The starting design was an 82-residue helical minibinder against protein YffB from Burkholderiales. All structures and binding effects described here were computed, and none was measured.

Target sequence: MKLYGIPNCDSVKKARAALTERGLAHEFHDFKKAGVPESHLDAWLAAAGWEVLLNRKGTSWRALPEATRDAVVDAATARAAMLLQASLIKRPVIEWPDGCITVGLDALR

Starting binder sequence: GKPSSRFFRRIYKIVQKVKEKAESKGLSDEAYEKFVNKEADKAIKKFVEKEIGPESEEQREIAYEVFKAIFKRRFLELLKSQ

In silico complex, binder last:
């Protein structure tokens, strides 16, 4: 199983602690160090949808100009923004051993 | 979502103008694509400057890529409708 996110994010810390408590080994992909993997992002957008994947609650979204926020309206526009600003992706993204993809902490609760 | 109709109308006019200009030149498929990409880059950069103004370079770069994605989607829609 593989987790994607930013290691200092509270949701990522909680997810990794929950996996450790369950005895589930995982690999971690740090967006800040390794970037946003394009093919994986395409799979996440296909599986979860761009609206689910887009982090609108963070400072990065609120810092975007209004015209840019208004222009993020589909998978292609969300993808373009996410590739340049990883914090616009909800965290963690989890790729499960069965090939399932989940976004955020709800899958661990 | 519900896009701003004013904003999208302006990008769609850019798409239409670039498409008409490209078609008037009678280009091969490879030259056509290269011409469209070059014209799109120029037009979207100008559009970003007007819409975003003197924002940070990072904000302009994000806007440019987002607006270019809208251009590409609309351009393909026009090609399919012919």
């Amino acid at each position: 199983m593989k987790l994607y996110g930013i290691p200092n994010c509270d949701s990522v810390k909680k997810a990794r602690a929950a996996l450790t408590e369950r005895g589930l080994a995982h690999e971690f992909h740090d967006f800040k160090k390794a970037g946003v993997p394009e093919s994986h992002l395409d799979a996440w957008l296909a599986a979860a949808g761009w609206e689910v994947l887009l982090n609108r609650k963070g400072t990065s979204w609120r810092a975007l100009p209004e015209a840019t926020r208004d222009a993020v309206v589909d998978a292609a526009t969300a993808r373009a923004a996410m590739l340049l600003q990883a914090s616009l992706i909800k965290r963690p993204v989890i790729e499960w051993p069965d090939g399932c993809i989940t976004v955020g902490l709800d899958a661990l609760r | 979502g519900k896009p701003s109709s004013r904003f999208f109308r302006r990008i769609y006019k850019i798409v239409q103008k670039v498409k008409e200009k490209a078609e008037s030149k009678g280009l091969s498929d490879e030259a056509y694509e290269k011409f469209v990409n070059k014209e799109a880059d120029k037009a979207i950069k100008k559009f970003v400057e007007k819409e975003i103004g003197p924002e940070s370079e990072e904000q302009r770069e994000i806007a440019y890529e987002v607006f270019k994605a809208i251009f590409k989607r609309r351009f393909l829609e026009l090609l399919k409708s012919q």

Binder helix 3 supplied most of the contacts. Its I62, E65, V66, F67, A69 and I70 lay across a largely nonpolar target surface formed by L64, A67, A71, V72, A76, T77, A81 and L84. At one end, binder E58 and Q59 hydrogen-bonded to target Q85 and the target A63 backbone, respectively; at the other, binder R73 formed a salt bridge with target D74. From helix 1, F7 touched target A71 and F8 touched target V73, while I52 of helix 2 met target P65.

## Step 1: R73M

R73M ranked far lower than the starting design. Methionine lacks the charge that had paired with target D74, and the variant could not be placed reliably on the target. The missing salt bridge may have mattered in this particular sequence, although that did not establish a general need for it.

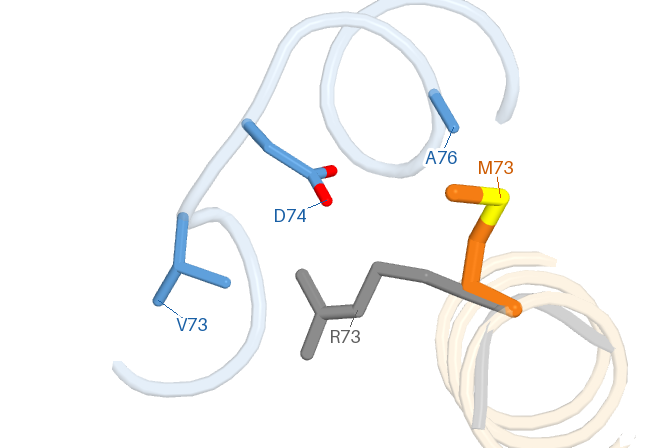
R73M with target V73, D74 and A76, showing the old side chain in gray, the new one in orange and target residues in blue. Each close-up shows one of several predicted models, with close polar atoms joined by dashes; the discussion ignores those that don't recur across predictions.

## Step 2: G1S

G1S left predicted binding essentially unchanged and was not kept. Neither residue made a lasting target contact from this terminal loop position.

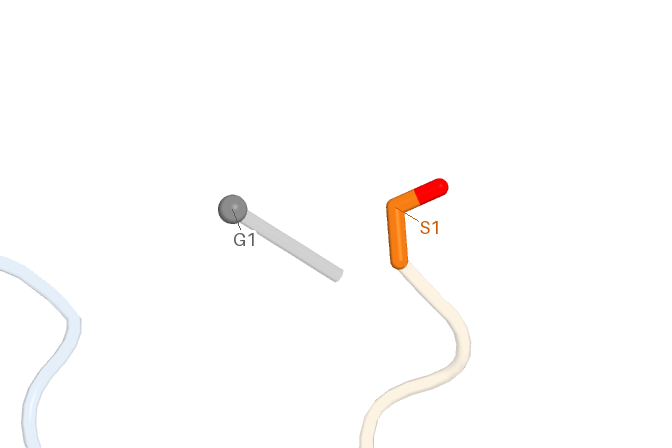
G1S, with the old binder overlaid on the new pose and no target residue near enough to draw.

## Step 3: E58S

With E58S, the ranking stayed about level, and the swap was set aside. Serine gave up the hydrogen bond to target Q85, suggesting that this bond contributed little.

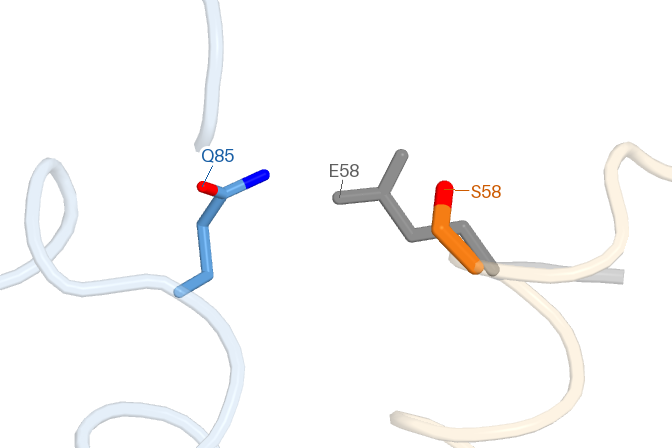
E58S with target Q85.

## Step 4: I62S

I62S was predicted to impair binding severely. Isoleucine had nestled against target L64, A81 and L84, whereas the serine variant had no dependable binding geometry. A small polar side chain probably could not cover this hydrophobic patch.

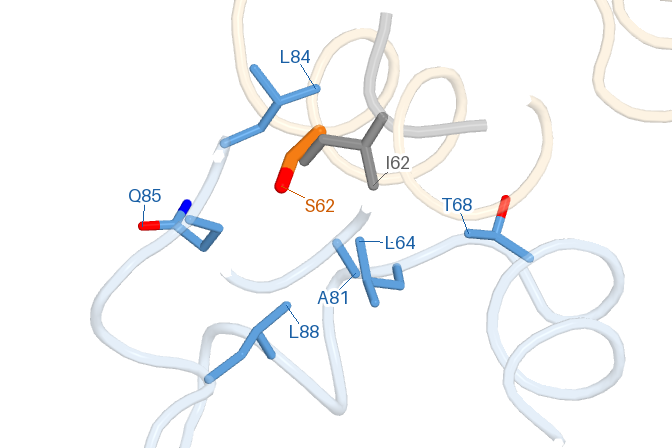
I62S overlaid on the earlier pose, with target L64, T68, A81, L84, Q85 and L88.

## Step 5: F7M

F7M gave a predicted gain and became the parent sequence for the next swaps. Phenylalanine in helix 1 had touched only target A71, while methionine also reached A67 and D70. Its flexible side chain may have followed the target helix more closely than a rigid ring could.

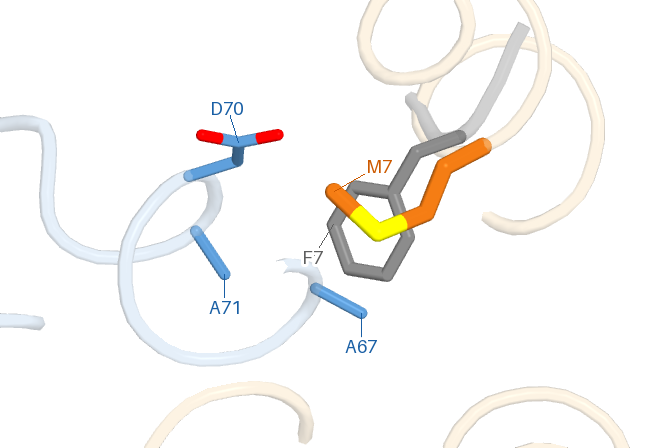
F7M with target A67, D70 and A71.

## Step 6: I52F/E58K/R73K

With I52F/E58K/R73K, the modelled interface improved, and all three swaps joined F7M in the parent sequence. The larger F52 in helix 2 kept target P65 and added A67. In helix 3, K58 hydrogen-bonded to the target L84 backbone instead of Q85, and K73 preserved the salt bridge with target D74.

Elsewhere, binder Q59 exchanged its bond to the target A63 backbone for contact with L64, and binder M7 lost target D70 and A71. Broader aromatic packing or the new backbone bond could have helped, but no swap was tested alone.

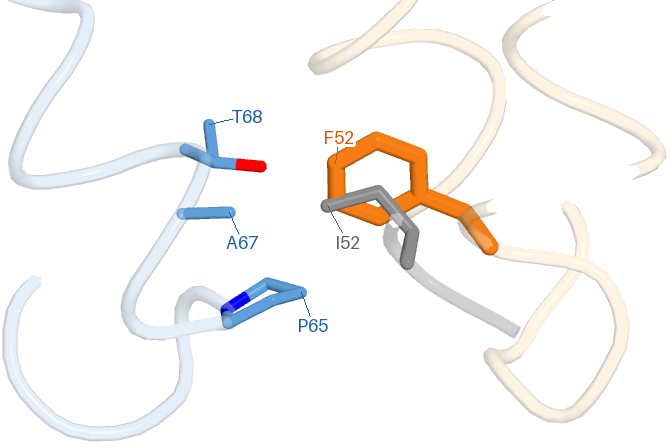
I52F with target P65, A67 and T68.

## Step 7: I70M

I70M ranked alongside the parent sequence and was not adopted. Methionine in helix 3 retained target A71 but lost T77, while binder F8 shifted from target V73 to D70. The T77 contact from this position appeared dispensable.

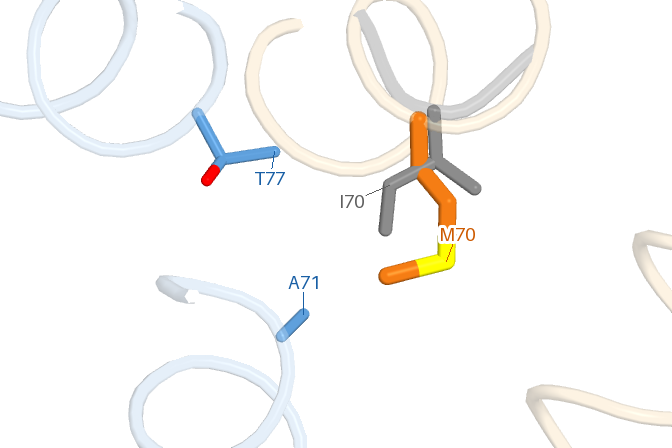
I70M with target A71 and T77.

## Step 8: E65H

E65H brought no clear predicted gain or loss, so glutamate stayed. Both side chains rested against target L84 from helix 3, suggesting that the contact did not depend on a negative charge.

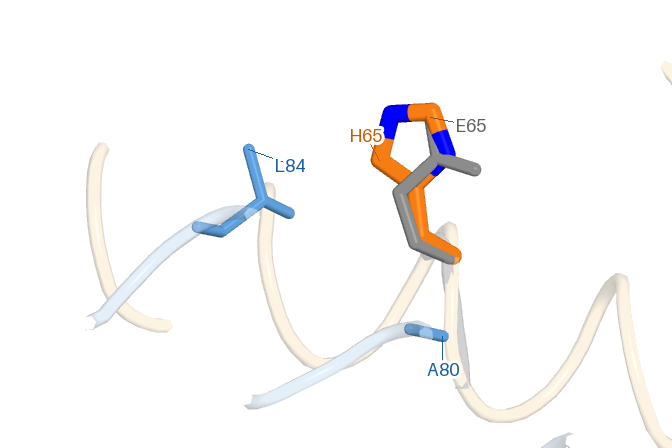
E65H with target A80 and L84.

## Step 9: F8V/E55Y/Q59W

The F8V/E55Y/Q59W variant was expected to be a weaker binder than the parent sequence. The shorter V8 lost phenylalanine's contacts with target A71 and V73. Binder loop residue Y55 still met target P65, and binder W59 added target A63 to L64 and P65. Binder V66 gained target T68, while binder E61 lost target L84. Reduced helix 1 packing or poorly accommodated new rings might have been responsible, but their effects could not be separated.

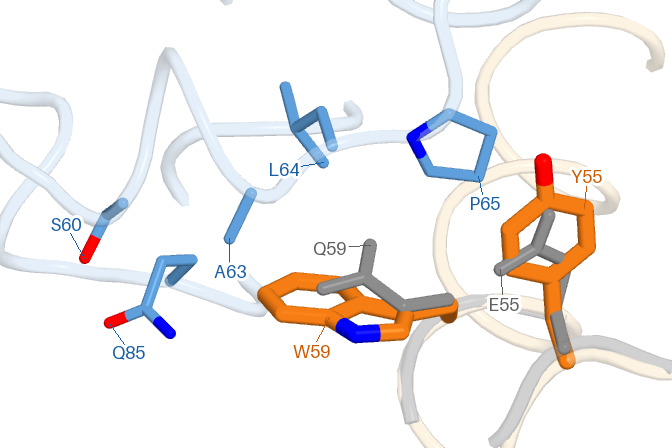
Q59W and E55Y with target S60, A63, L64, P65 and Q85.

## Step 10: K58V/Q59Y/V66K

K58V/Q59Y/V66K produced a large predicted loss. No trustworthy model of the complex emerged. In the parent sequence, K58 had bonded to the target L84 backbone, Q59 had touched target L64 and P65, and V66 had sat among target A71, V72, T77 and A81. Placing a charged lysine in that mostly nonpolar site was a plausible cause, although the other swaps could have contributed.

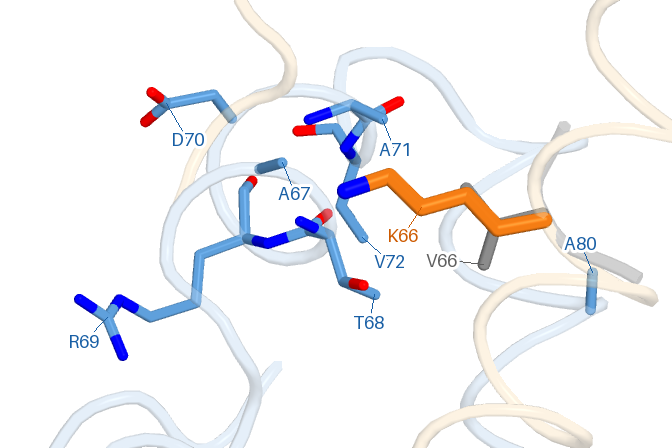
V66K overlaid on the earlier pose, with target residues including T68, A71, V72 and A80.

## Step 11: E61L

After E61L, predicted binding was much the same, and the parent sequence stood. Leucine in helix 3 contacted target L84 as glutamate had, while binder K58 lost its bond to that residue's backbone. Extra hydrophobicity here offered no evident net benefit.

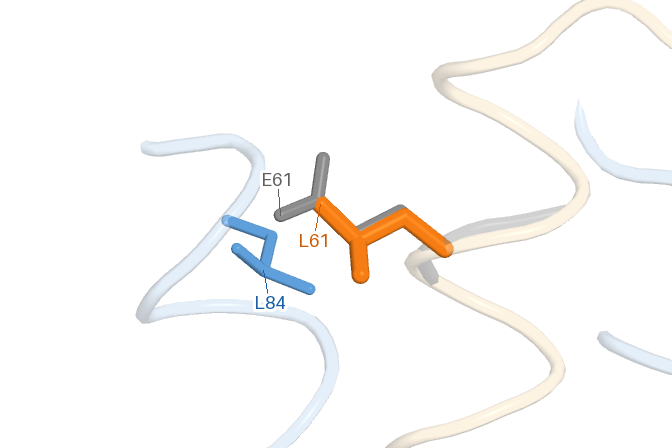
E61L with target L84.

## Step 12: K58R/E61W/K73Q

With K58R/E61W/K73Q, the modelled interface deteriorated sharply. Binder R58 kept the target L84 backbone bond and added one to Q85, and binder W61 remained against L84. The neutral Q73 only grazed target D74, ending the salt bridge. Binder F67 gained target A67, but binder F8 and A69 lost target V73 and A76, respectively. These mixed changes did not clearly explain so large a drop or single out one swap.

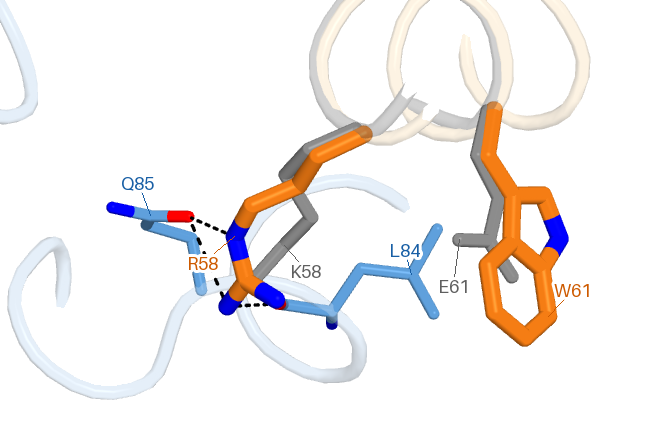
K58R and E61W with target L84 and Q85.

## Step 13: G1S/S4G/F8I

G1S/S4G/F8I made no appreciable difference to the ranking and was not carried forward. Binder S1 had no stable target contact, and G4 replaced serine's packing against target D70 with a backbone hydrogen bond. Binder I8 merely brushed target D70 and A71, where phenylalanine had rested on A71 and V73. New contacts from binder K2 to target D70, and from binder P3 to target E66 and A67, may have compensated.

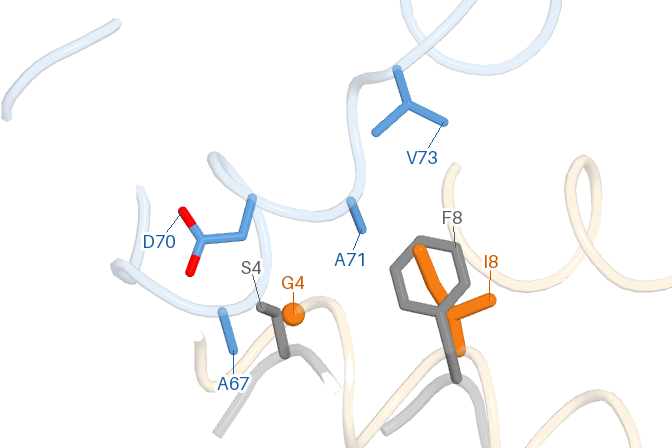
F8I and S4G with target A67, D70, A71 and V73.

## Step 14: G1S

G1S, now made alone in the updated parent sequence, was again neutral for predicted binding and was left out. The terminal residue still did not engage the target, and binder E61 lost target L84 without evident cost.

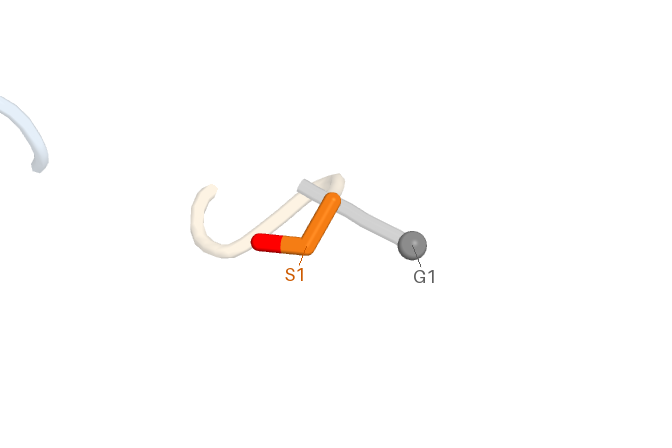
G1S, with the old binder superposed on the new pose and no target residue within drawing range.

## Step 15: K73G

K73G ranked about equal to the parent sequence, which was retained. Glycine abolished the salt bridge with target D74, and binder F8, E61 and I70 lost target V73, L84 and A71, respectively. The bridge therefore seemed dispensable in this background, and its removal alone was unlikely to explain step 12. The contrast with R73M might reflect the different side chain or the surrounding sequence; the contacts did not settle this.

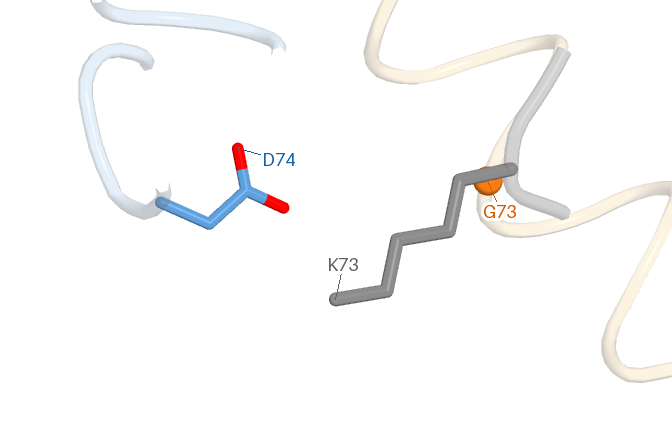
K73G with target D74.

## Step 16: F8Y/V66K/K73Q

F8Y/V66K/K73Q was predicted to impair binding greatly. The variant's position on the target was uncertain, so new contacts could not be assigned. The swaps added a hydroxyl to the ring that had met target A71 and V73, put a charge at the central valine site and removed the charge opposite target D74. V66K was shared with step 10, which strengthened the suspicion against it without isolating it.

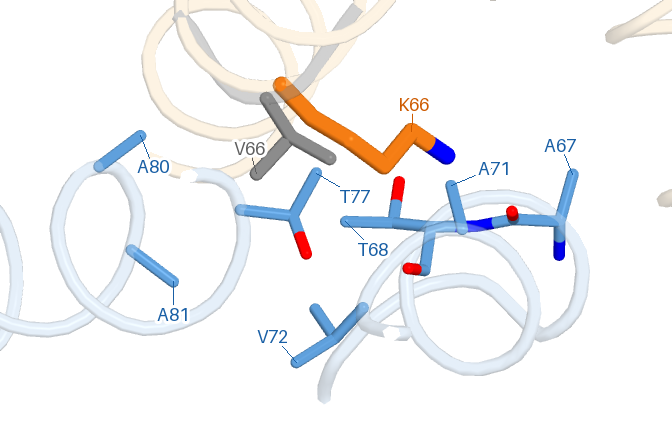
V66K overlaid on the earlier pose, with target residues including A71, V72, T77 and A81.

## Step 17: I70L

I70L left the modelled interface about as favorable as before and was not retained. Leucine made only glancing contact with target A71, V73 and T77, where isoleucine had packed against A71 and T77. Binder F67 gained target A67, and target V73 met binder K73 instead of F8. As with I70M, the site appeared to tolerate another nonpolar side chain of similar size.

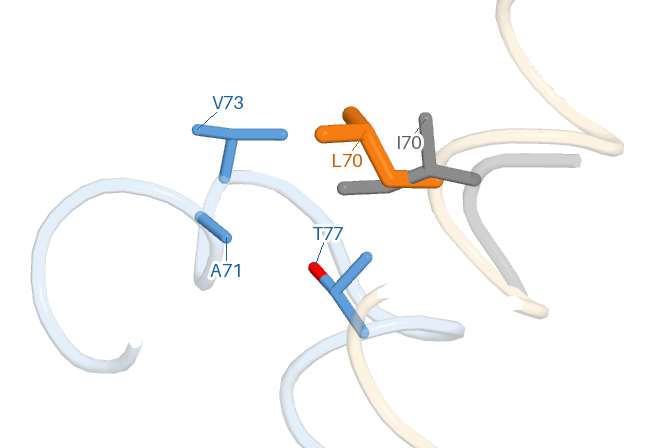
I70L with target A71, V73 and T77.

## The final design and the target's preferences

The best design was the step 6 variant, carrying F7M/I52F/E58K/R73K. It ranked far higher than the start, and its interface was predicted with confidence.

Final binder sequence: GKPSSRMFRRIYKIVQKVKEKAESKGLSDEAYEKFVNKEADKAIKKFVEKEFGPESEKQREIAYEVFKAIFKKRFLELLKSQ

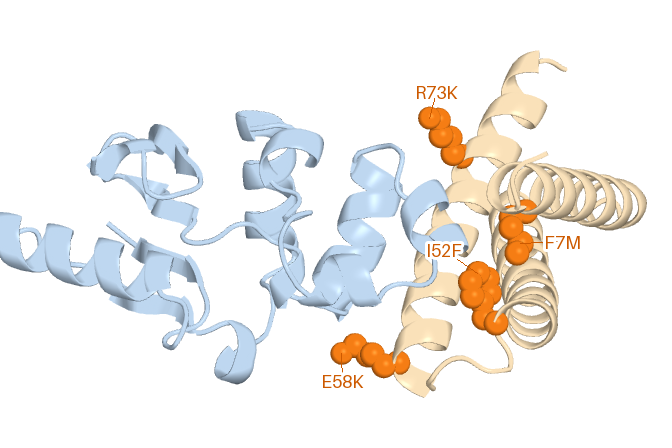
The final complex, with the target in pale blue, the binder in pale orange and side chains that differ from the start as orange spheres.

The predictions favored a nonpolar core on binder helix 3, with I62 against target L64, A81 and L84, and V66 against target A71, V72, T77 and A81. Beside this core, they favored methionine at binder position 7 near target A67. They also favored, as a set, F52 on target P65 and A67, K58 at the target L84 backbone and K73 opposite target D74.

Binder positions 1, 61, 65 and 70 tolerated the single swaps tried without benefiting from them. Position 73 accepted arginine, lysine or, in the later parent sequence, glycine, whereas variants with methionine or glutamine there ranked far lower, glutamine only in combinations. The predictions argued against the F8V/E55Y/Q59W combination and, more strongly, against polar or charged residues in the core: serine at 62 directly, and lysine at 66 by inference from combined swaps.